# Fitting a nanobody to the UPF0235 protein BegalDRAFT_0095

A phenylalanine follows two prolines in a loop near the C-terminus of the UPF0235 protein BegalDRAFT_0095, from Gammaproteobacteria. That loop and a nearby strand formed most of the site for this nanobody. All structures and outcomes here were computed, and none came from a binding measurement.

Target: MTFYRWDGADLILSVHVQPRASQTNIVGVHQDRLKIRTTATPVDGQANAELIKLLAKTFGVAKSHITLLQGDTSREKRFKIQSPRQLPPFIEKNE

Starting nanobody: QVQLVESGGGLVQAGDSLRLACAASGITFSLAMMGWFRQAPGKEREYIARINYNGRKTWYADSVKGRYTISRDNAKNTAYLQMNSLKPEDTANYYCAAAVKMNPGDSESAYDYWGQGTQVTVSS

This is the structural model for those sequences.
């Protein structure tokens, strides 16, 4: 099992959040989740907003193309990324 | 500061094996795609192989398929190229490369960092 799957042209991404970090960035893959540290706590909308901003930049899409599917107040979150325009090296194209 | 350092090159005889290593620092190695390229004298640099972030997927150029094996050890921040059944036409300067921004596919230009190269010379 991996931390992402394709749903047509859309990417479903499973994330583990490390809160209270000095910066917000992608730091690794652990088990079935992409590890992201954030400066905020995972229990409020600030963490979700920071994660959406990072993912929008990473995948080359507007923030409105990113939907939080699960984990609104949890460290374990799942996002949908509509039709990503670029992929980081740890994500393979849907083929 | 990002640094990729190749080692393991040398002079060998046709039919011999060599193992190249690429030690990386200054990148999040466990998220990077790693690749190997080579350049023979007077020729364009040639894609050889690449390996995904967790080592479970590998890709090879047709010219080396079946003879070369790419691998990685994320705990040591090191990628490897095992070269078997070496031929004189494998003589080249071998480079490792890392892609950290975008998935490079087969594109040399999508690799962000490069090592200085290690020379492999195969005599007949």
């Amino acid at each position: 099992m991996t931390f992402y799957r394709w749903d047509g042209a859309d990417l479903i991404l499973s994330v583990h959040v490390q809160p209270r970090a000095s910066q917000t960035n992608i730091v690794g893959v652990h088990q079935d989740r992409l590890k992201i540290r954030t400066t905020a706590t995972p229990v409020d909308g600030q963490a979700n907003a920071e994660l959406i901003k990072l993912l929008a930049k990473t995948f080359g899409v507007a923030k409105s193309h990113i939907t939080l599917l699960q984990g609104d107040t949890s460290r374990e979150k799942r996002f949908k990324i509509q039709s990503p325009r670029q992929l980081p090296p740890f994500i393979e194209k849907n083929e | 500061q990002v640094q990729l350092v190749e080692s393991g090159g040398g002079l060998v005889q046709a039919g011999d094996s060599l193992r190249l290593a690429c030690a990386a620092s200054g990148i999040t190695f466990s998220l990077a795609m790693m690749g190997w390229f080579r350049q023979a004298p007077g020729k364009e640099r040639e894609y050889i192989a690449r390996i995904n972030y967790n080592g479970r997927k590998t890709w090879y150029a047709d010219s080396v398929k079946g003879r070369y094996t790419i691998s990685r050890d994320n705990a040591k921040n090191t990628a490897y190229l095992q070269m078997n059944s070496l031929k004189p036409e494998d003589t080249a300067n071998y480079y490792c490369a890392a892609a950290v921004k975008m998935n490079p596919g087969d594109s040399e230009s999508a690799y962000d960092y490069w090592g200085q190269g290690t020379q492999v010379t195969v005599s007949s």

Numbering runs sequentially along each chain, with no antibody scheme. At the start, the binder's L31 lay against target I26, V27, G28 and F90, its Y53 against F3, V29 and F90, and its W59 against E92. Binder N103 met the target loop between L87 and I91. Every swap was made in the binder, on the best design so far.

## The CDR contacts around target F90

The design carrying N103→D was predicted to bind far worse than the starting nanobody. In CDR3, the asparagine had rested on target P89, made a backbone-to-backbone hydrogen bond with L87 and bonded to the backbone of I91. Aspartate only grazed L87 and P89, and binder Y53 lost target V29. Aspartate's side chain cannot donate a hydrogen bond, which probably mattered here.

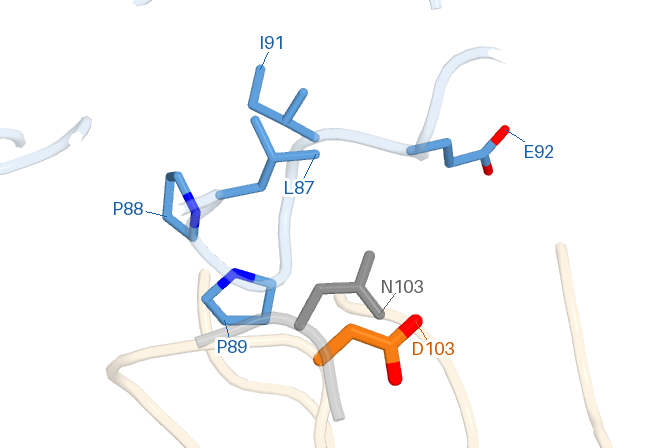
N103→D beside target L87, P89 and I91, with the old side chain gray, the new one orange and target residues blue. Each close-up shows one of several predicted models, with close polar atoms joined by dashes; a bond that most other predictions lack is treated as absent in the text.

Predicted affinity with Y53→E fell sharply. The CDR2 tyrosine had covered target F3, V29 and F90, whereas the glutamate variant could not be placed reliably. A carboxylate was likely a poor substitute for a ring among those nonpolar side chains.

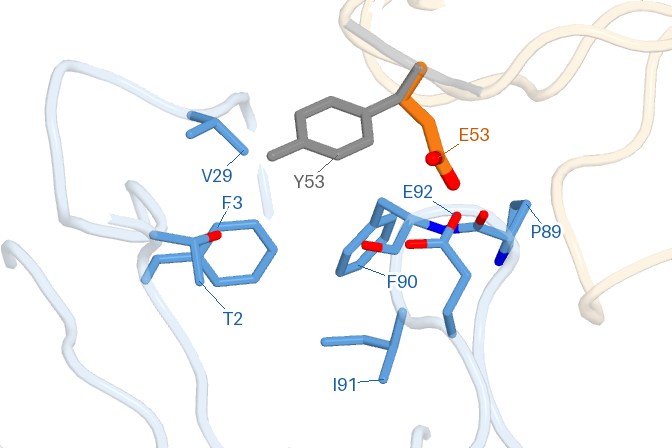
Y53→E laid onto the earlier pose, near target F3, V29 and F90.

According to the prediction, W59→R bound worse than the best design so far. The CDR2 tryptophan had leaned on target E92. Arginine kept no lasting contact despite its complementary charge, and binder L31 lost target V27. A broad ring apparently served better than a flexible cation.

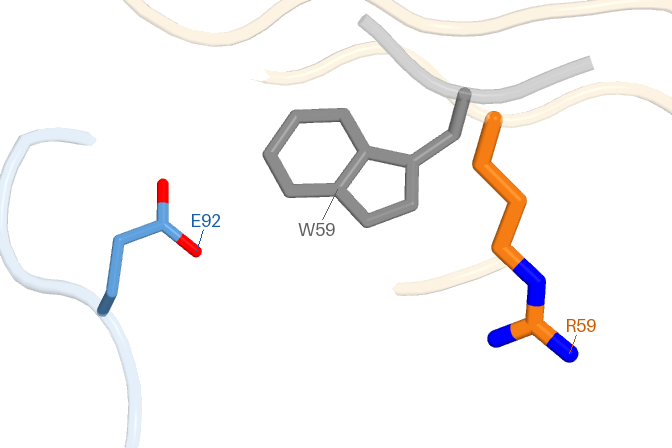
W59→R beside target E92.

With L31→D, the modelled binder fell far short of the best design so far. The CDR1 leucine had bridged the target's I26–G28 stretch and F90, while aspartate left no dependable binding geometry. The cost of burying a charge was a plausible cause.

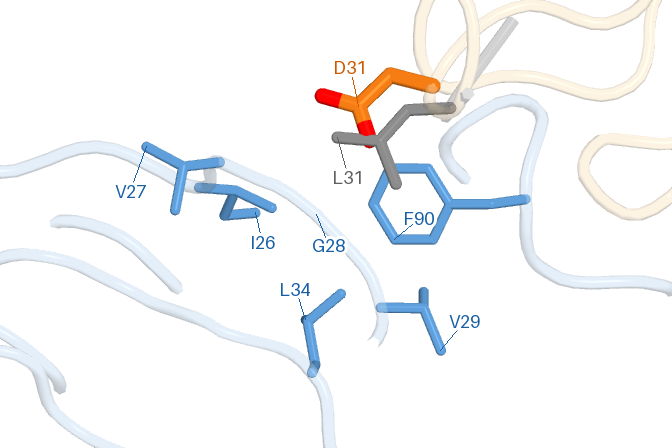
L31→D laid onto the earlier pose, near target I26, V27, G28 and F90.

## CDR3 and CDR2 along target Q86 to E92

Expected affinity with K101→Q was essentially unchanged. Lysine and glutamine both merely brushed target L87, P88 and P89, suggesting that this CDR3 charge contributed little. The lysine stayed.

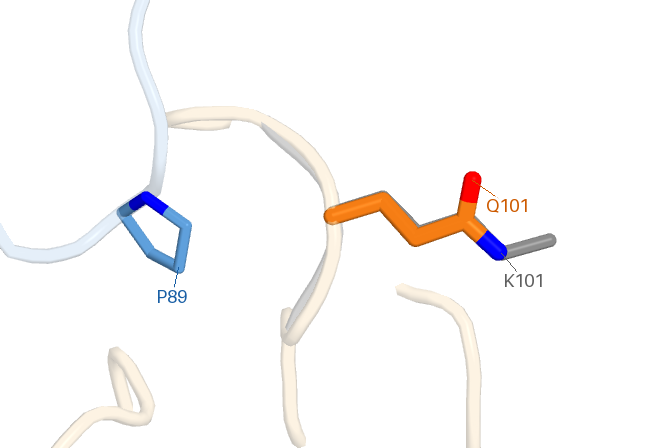
K101→Q beside target P89.

The prediction for K101→L was weaker binding. Leucine skimmed the same three target residues as lysine, so the extra hydrophobicity bought no packing. Elsewhere, binder L31 lost target V27, which may have contributed.

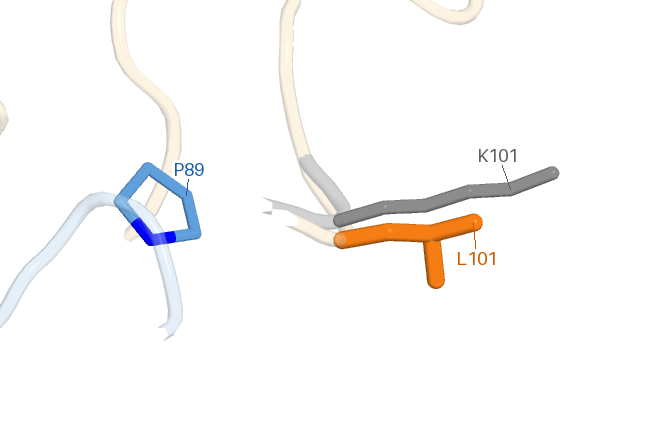
K101→L beside target P89.

The design carrying K57→L was predicted to outperform the best design so far, and the swap was kept. Lysine at this CDR2 position had hardly reached target E92. Leucine settled against it, and binder N103 gained a hydrogen bond to the same glutamate. Leucine may have supported the nonpolar stem of E92, positioning its carboxylate for that bond.

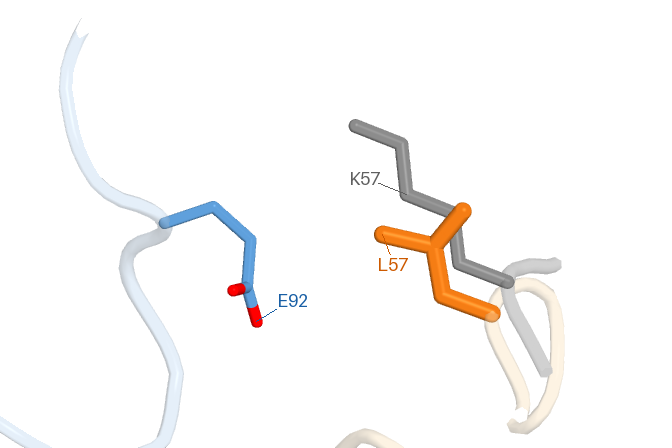
K57→L beside target E92.

Computed affinity with V100→H dropped far below that of the L57 design. The CDR3 valine had only grazed target P89, yet histidine left no trustworthy pose. So light a contact did not explain the loss, though a larger, more polar ring might have disturbed the shape of CDR3.

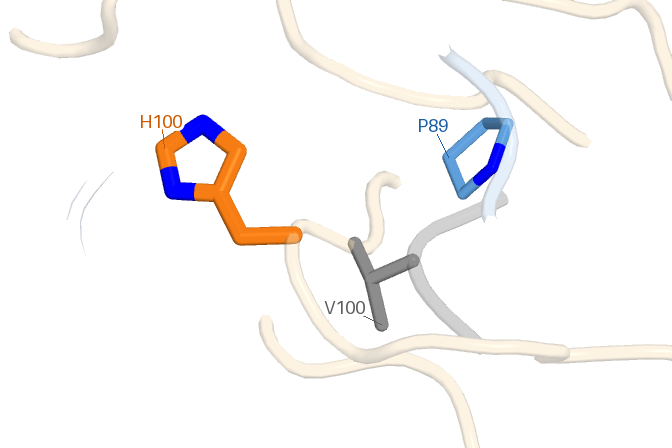
V100→H beside target P89.

By the prediction, K101→I bound about as well as the best design so far, and it was not kept. Isoleucine, like lysine, stayed at the fringe of target L87, P88 and P89. Binder N103 stopped packing against L87 without evident cost. Since isoleucine was tolerated, hydrophobicity alone could not explain the earlier leucine result here.

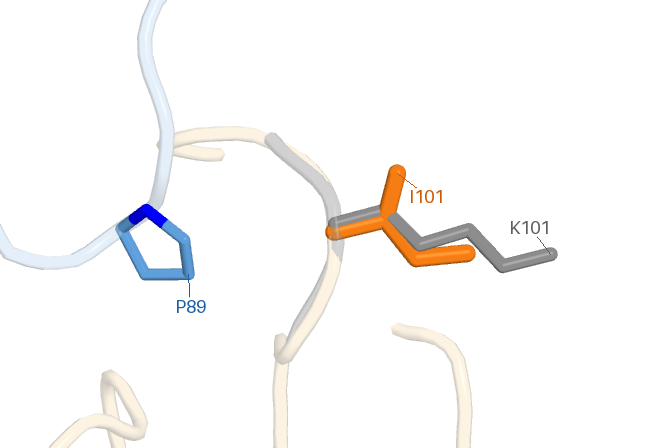
K101→I beside target P89.

With M102→I, the binder beat the best design so far in predicted binding, and this swap was carried forward alongside L57. Both side chains lay against target Q86, so the contacts offered no clear explanation. The stiffer, beta-branched isoleucine may have steadied CDR3 next to N103.

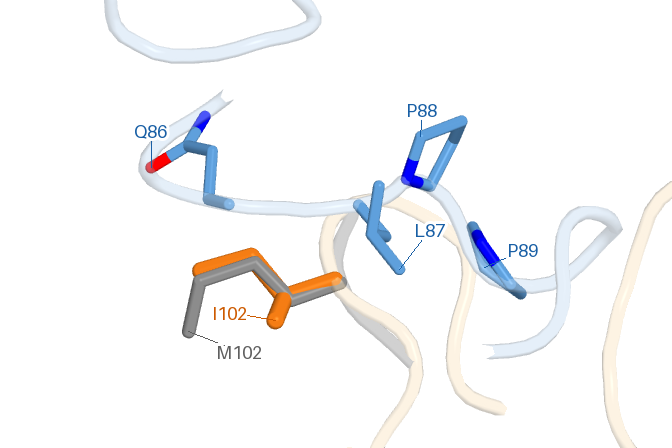
M102→I beside target Q86, L87, P88 and P89.

Predicted affinity with L57→T declined. Threonine did not maintain leucine's contact with target E92, and binder N103 lost its packing against target L87. Taken with the original lysine, this suggested that position 57 needed both reach and nonpolar bulk.

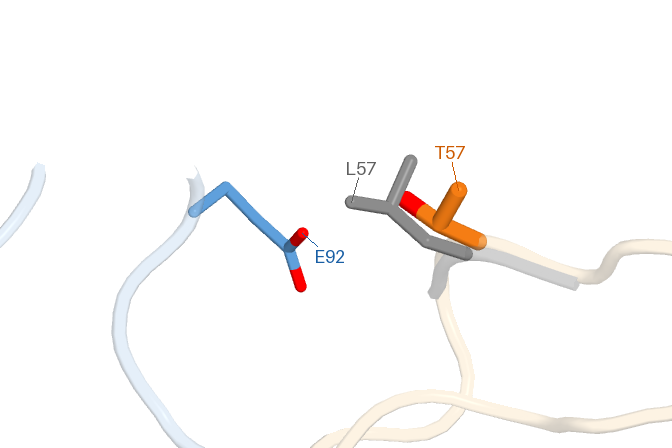
L57→T beside target E92.

## Target F90 and the loop leading into it

According to the prediction, Y53→D bound far worse than the best design so far. Tyrosine had by then been resting on target V29 and F90, and the aspartate variant found no convincing placement. As with glutamate, an acid seemed badly matched to this greasy patch.

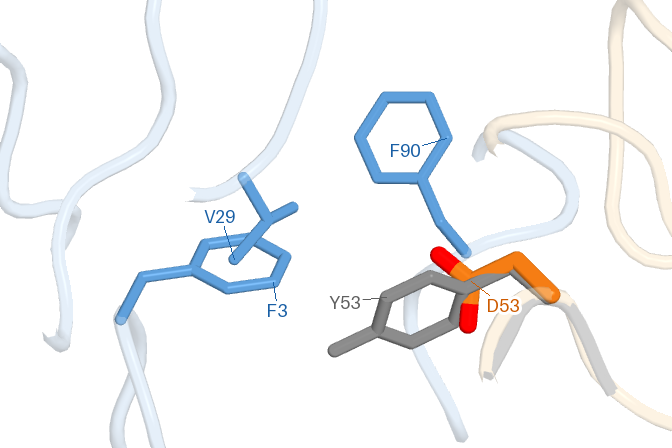
Y53→D laid onto the earlier pose, near target F3, V29 and F90.

The design carrying I102→S was predicted to underperform its parent. Serine gave up the contact with target Q86 and only brushed L87, P88 and P89, while binder N103 no longer packed against L87. Methionine and isoleucine had both reached Q86, so serine was probably too small.

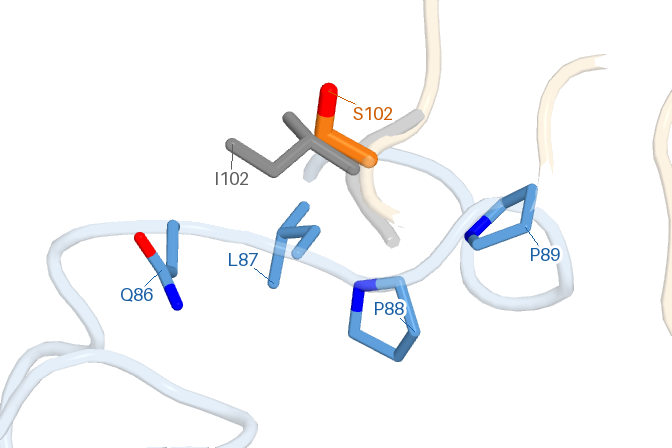
I102→S beside target Q86, L87, P88 and P89.

Expected affinity with M33→N was greatly reduced. The CDR1 methionine had made only glancing contact with target P89 and E92, whereas asparagine pressed against P89 and hydrogen-bonded to its backbone. Those gains did not explain the outcome. Methionine may have been supporting the binder's own loops, a role that a new hydrogen bond would not replace.

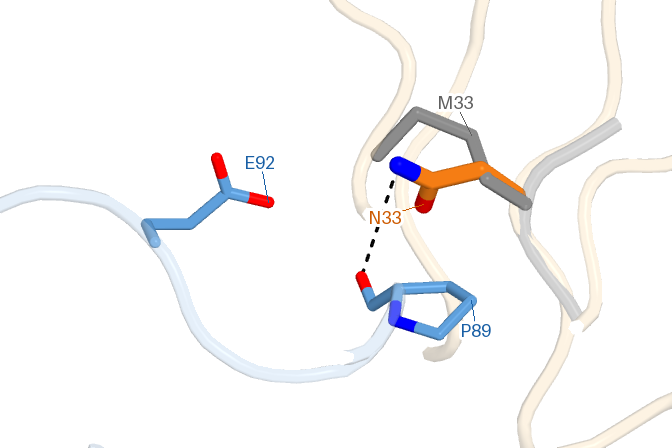
M33→N beside target P89 and E92.

The prediction for Y53→V was much weaker binding. Valine still met target F90, but touched P89 in place of V29. Nonpolar character alone was apparently insufficient, and the position probably needed the length and flat face of the ring.

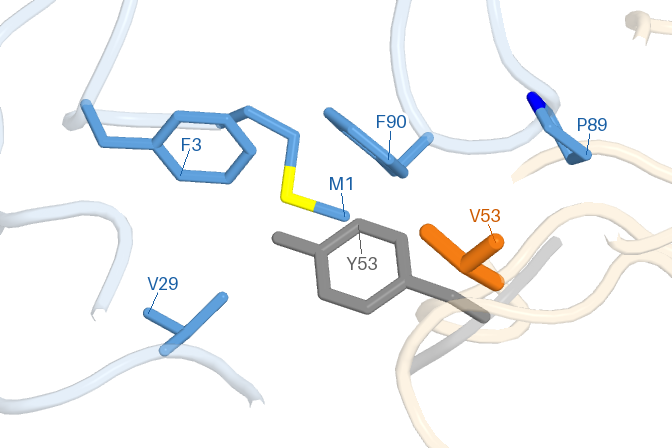
Y53→V among target F3, V29, P89 and F90.

## CDR1 on the target strand

With L31→V, the binder roughly matched the best design so far in predicted binding, and leucine was retained. Valine held on to target G28 and F90 but lost I26 and V27. Binder T28 picked up V27, perhaps compensating for the shorter side chain.

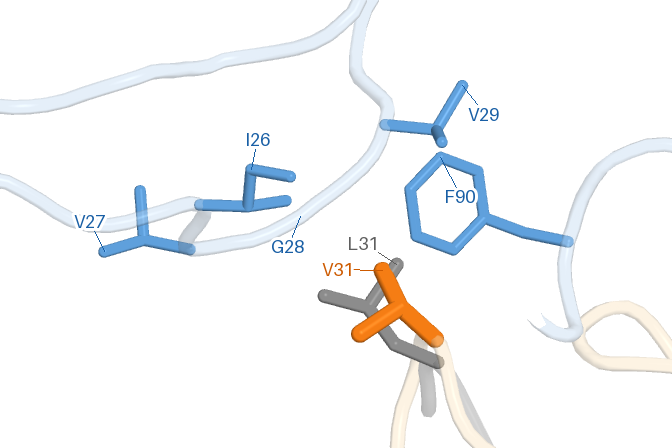
L31→V beside target I26, V27, G28 and F90.

Computed affinity with L31→Q fell steeply. Glutamine traded leucine's packing on the target strand and F90 for a hydrogen bond to the V27 backbone. Together with the aspartate and valine designs, this pointed to nonpolar contact as the main job of position 31.

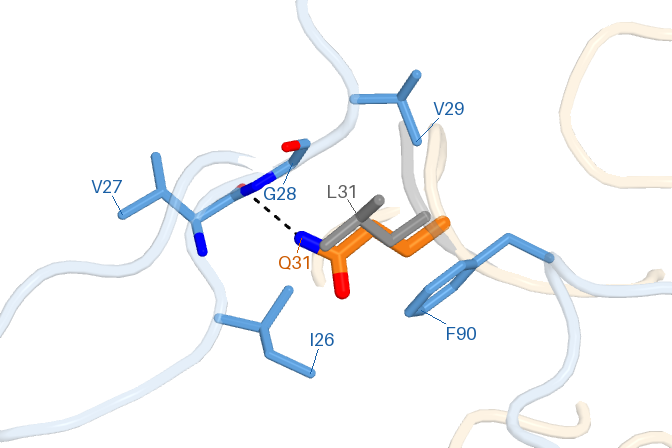
L31→Q beside target I26, V27, G28 and F90.

## CDR3 around target P89

By the prediction, N103→G bound far worse than the best design so far. Asparagine had packed against target L87 and P89 and hydrogen-bonded to L87, I91 and E92. With glycine, the complex had no reliable arrangement. Removing the side chain likely both broke up that network and loosened CDR3.

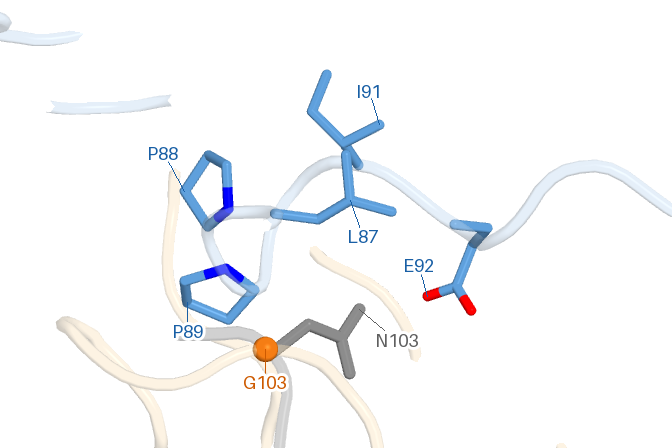
N103→G beside target L87, P89, I91 and E92.

The design carrying A99→V was predicted to trail the best design so far by a wide margin. Alanine had scarcely touched target P89, and the valine variant could not be positioned with confidence. Direct contacts did not account for this, but there may have been no room for branching at the base of CDR3.

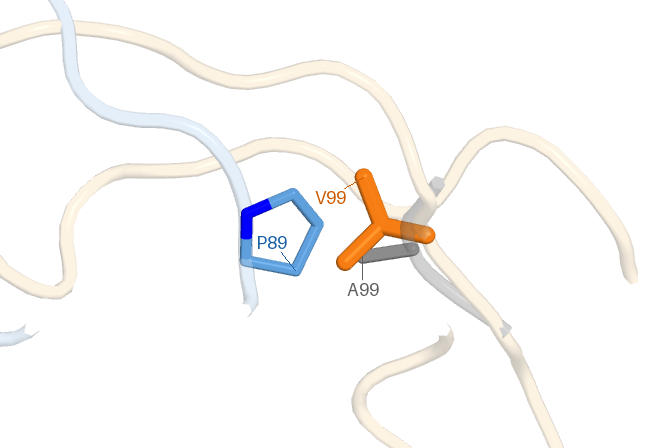
A99→V laid onto the earlier pose, near target P89.

## What this target wants from a binder

The best design overall carried K57→L/M102→I. It was predicted to bind far better than the starting nanobody, and its interface was modelled with confidence.

Final nanobody: QVQLVESGGGLVQAGDSLRLACAASGITFSLAMMGWFRQAPGKEREYIARINYNGRLTWYADSVKGRYTISRDNAKNTAYLQMNSLKPEDTANYYCAAAVKINPGDSESAYDYWGQGTQVTVSS

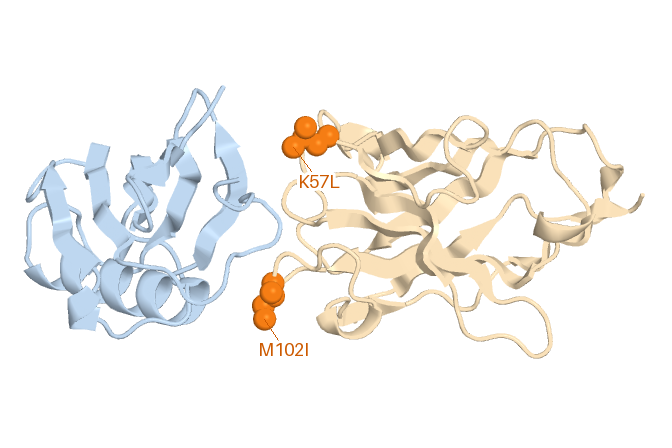
The final complex, with the target pale blue, the binder pale orange and the K57→L/M102→I side chains as orange spheres.

The predictions favored nonpolar cover for target F90 and the neighboring strand. On the binder, that meant leucine or valine at 31 and tyrosine at 53. Acids at either position, glutamine at 31 and valine at 53 all carried large predicted penalties.

Along the target loop, they favored binder N103, with its hydrogen bonds to L87, I91 and E92, and an adjacent isoleucine at 102 against target Q86. Target E92 was best served by packing from binder L57 and W59. Positive charges at those positions looked complementary but did less well, as did the small polar residues tried at 57 and 102.

The predictions also favored leaving binder M33, A99 and V100 alone, since the one swap tried at each was very costly despite their slight contact with the target. Position 101 was more forgiving, accepting lysine, glutamine or isoleucine, though not leucine. Trading a nonpolar side chain for a new hydrogen bond, as at 31 and 33, was a move to avoid on this surface.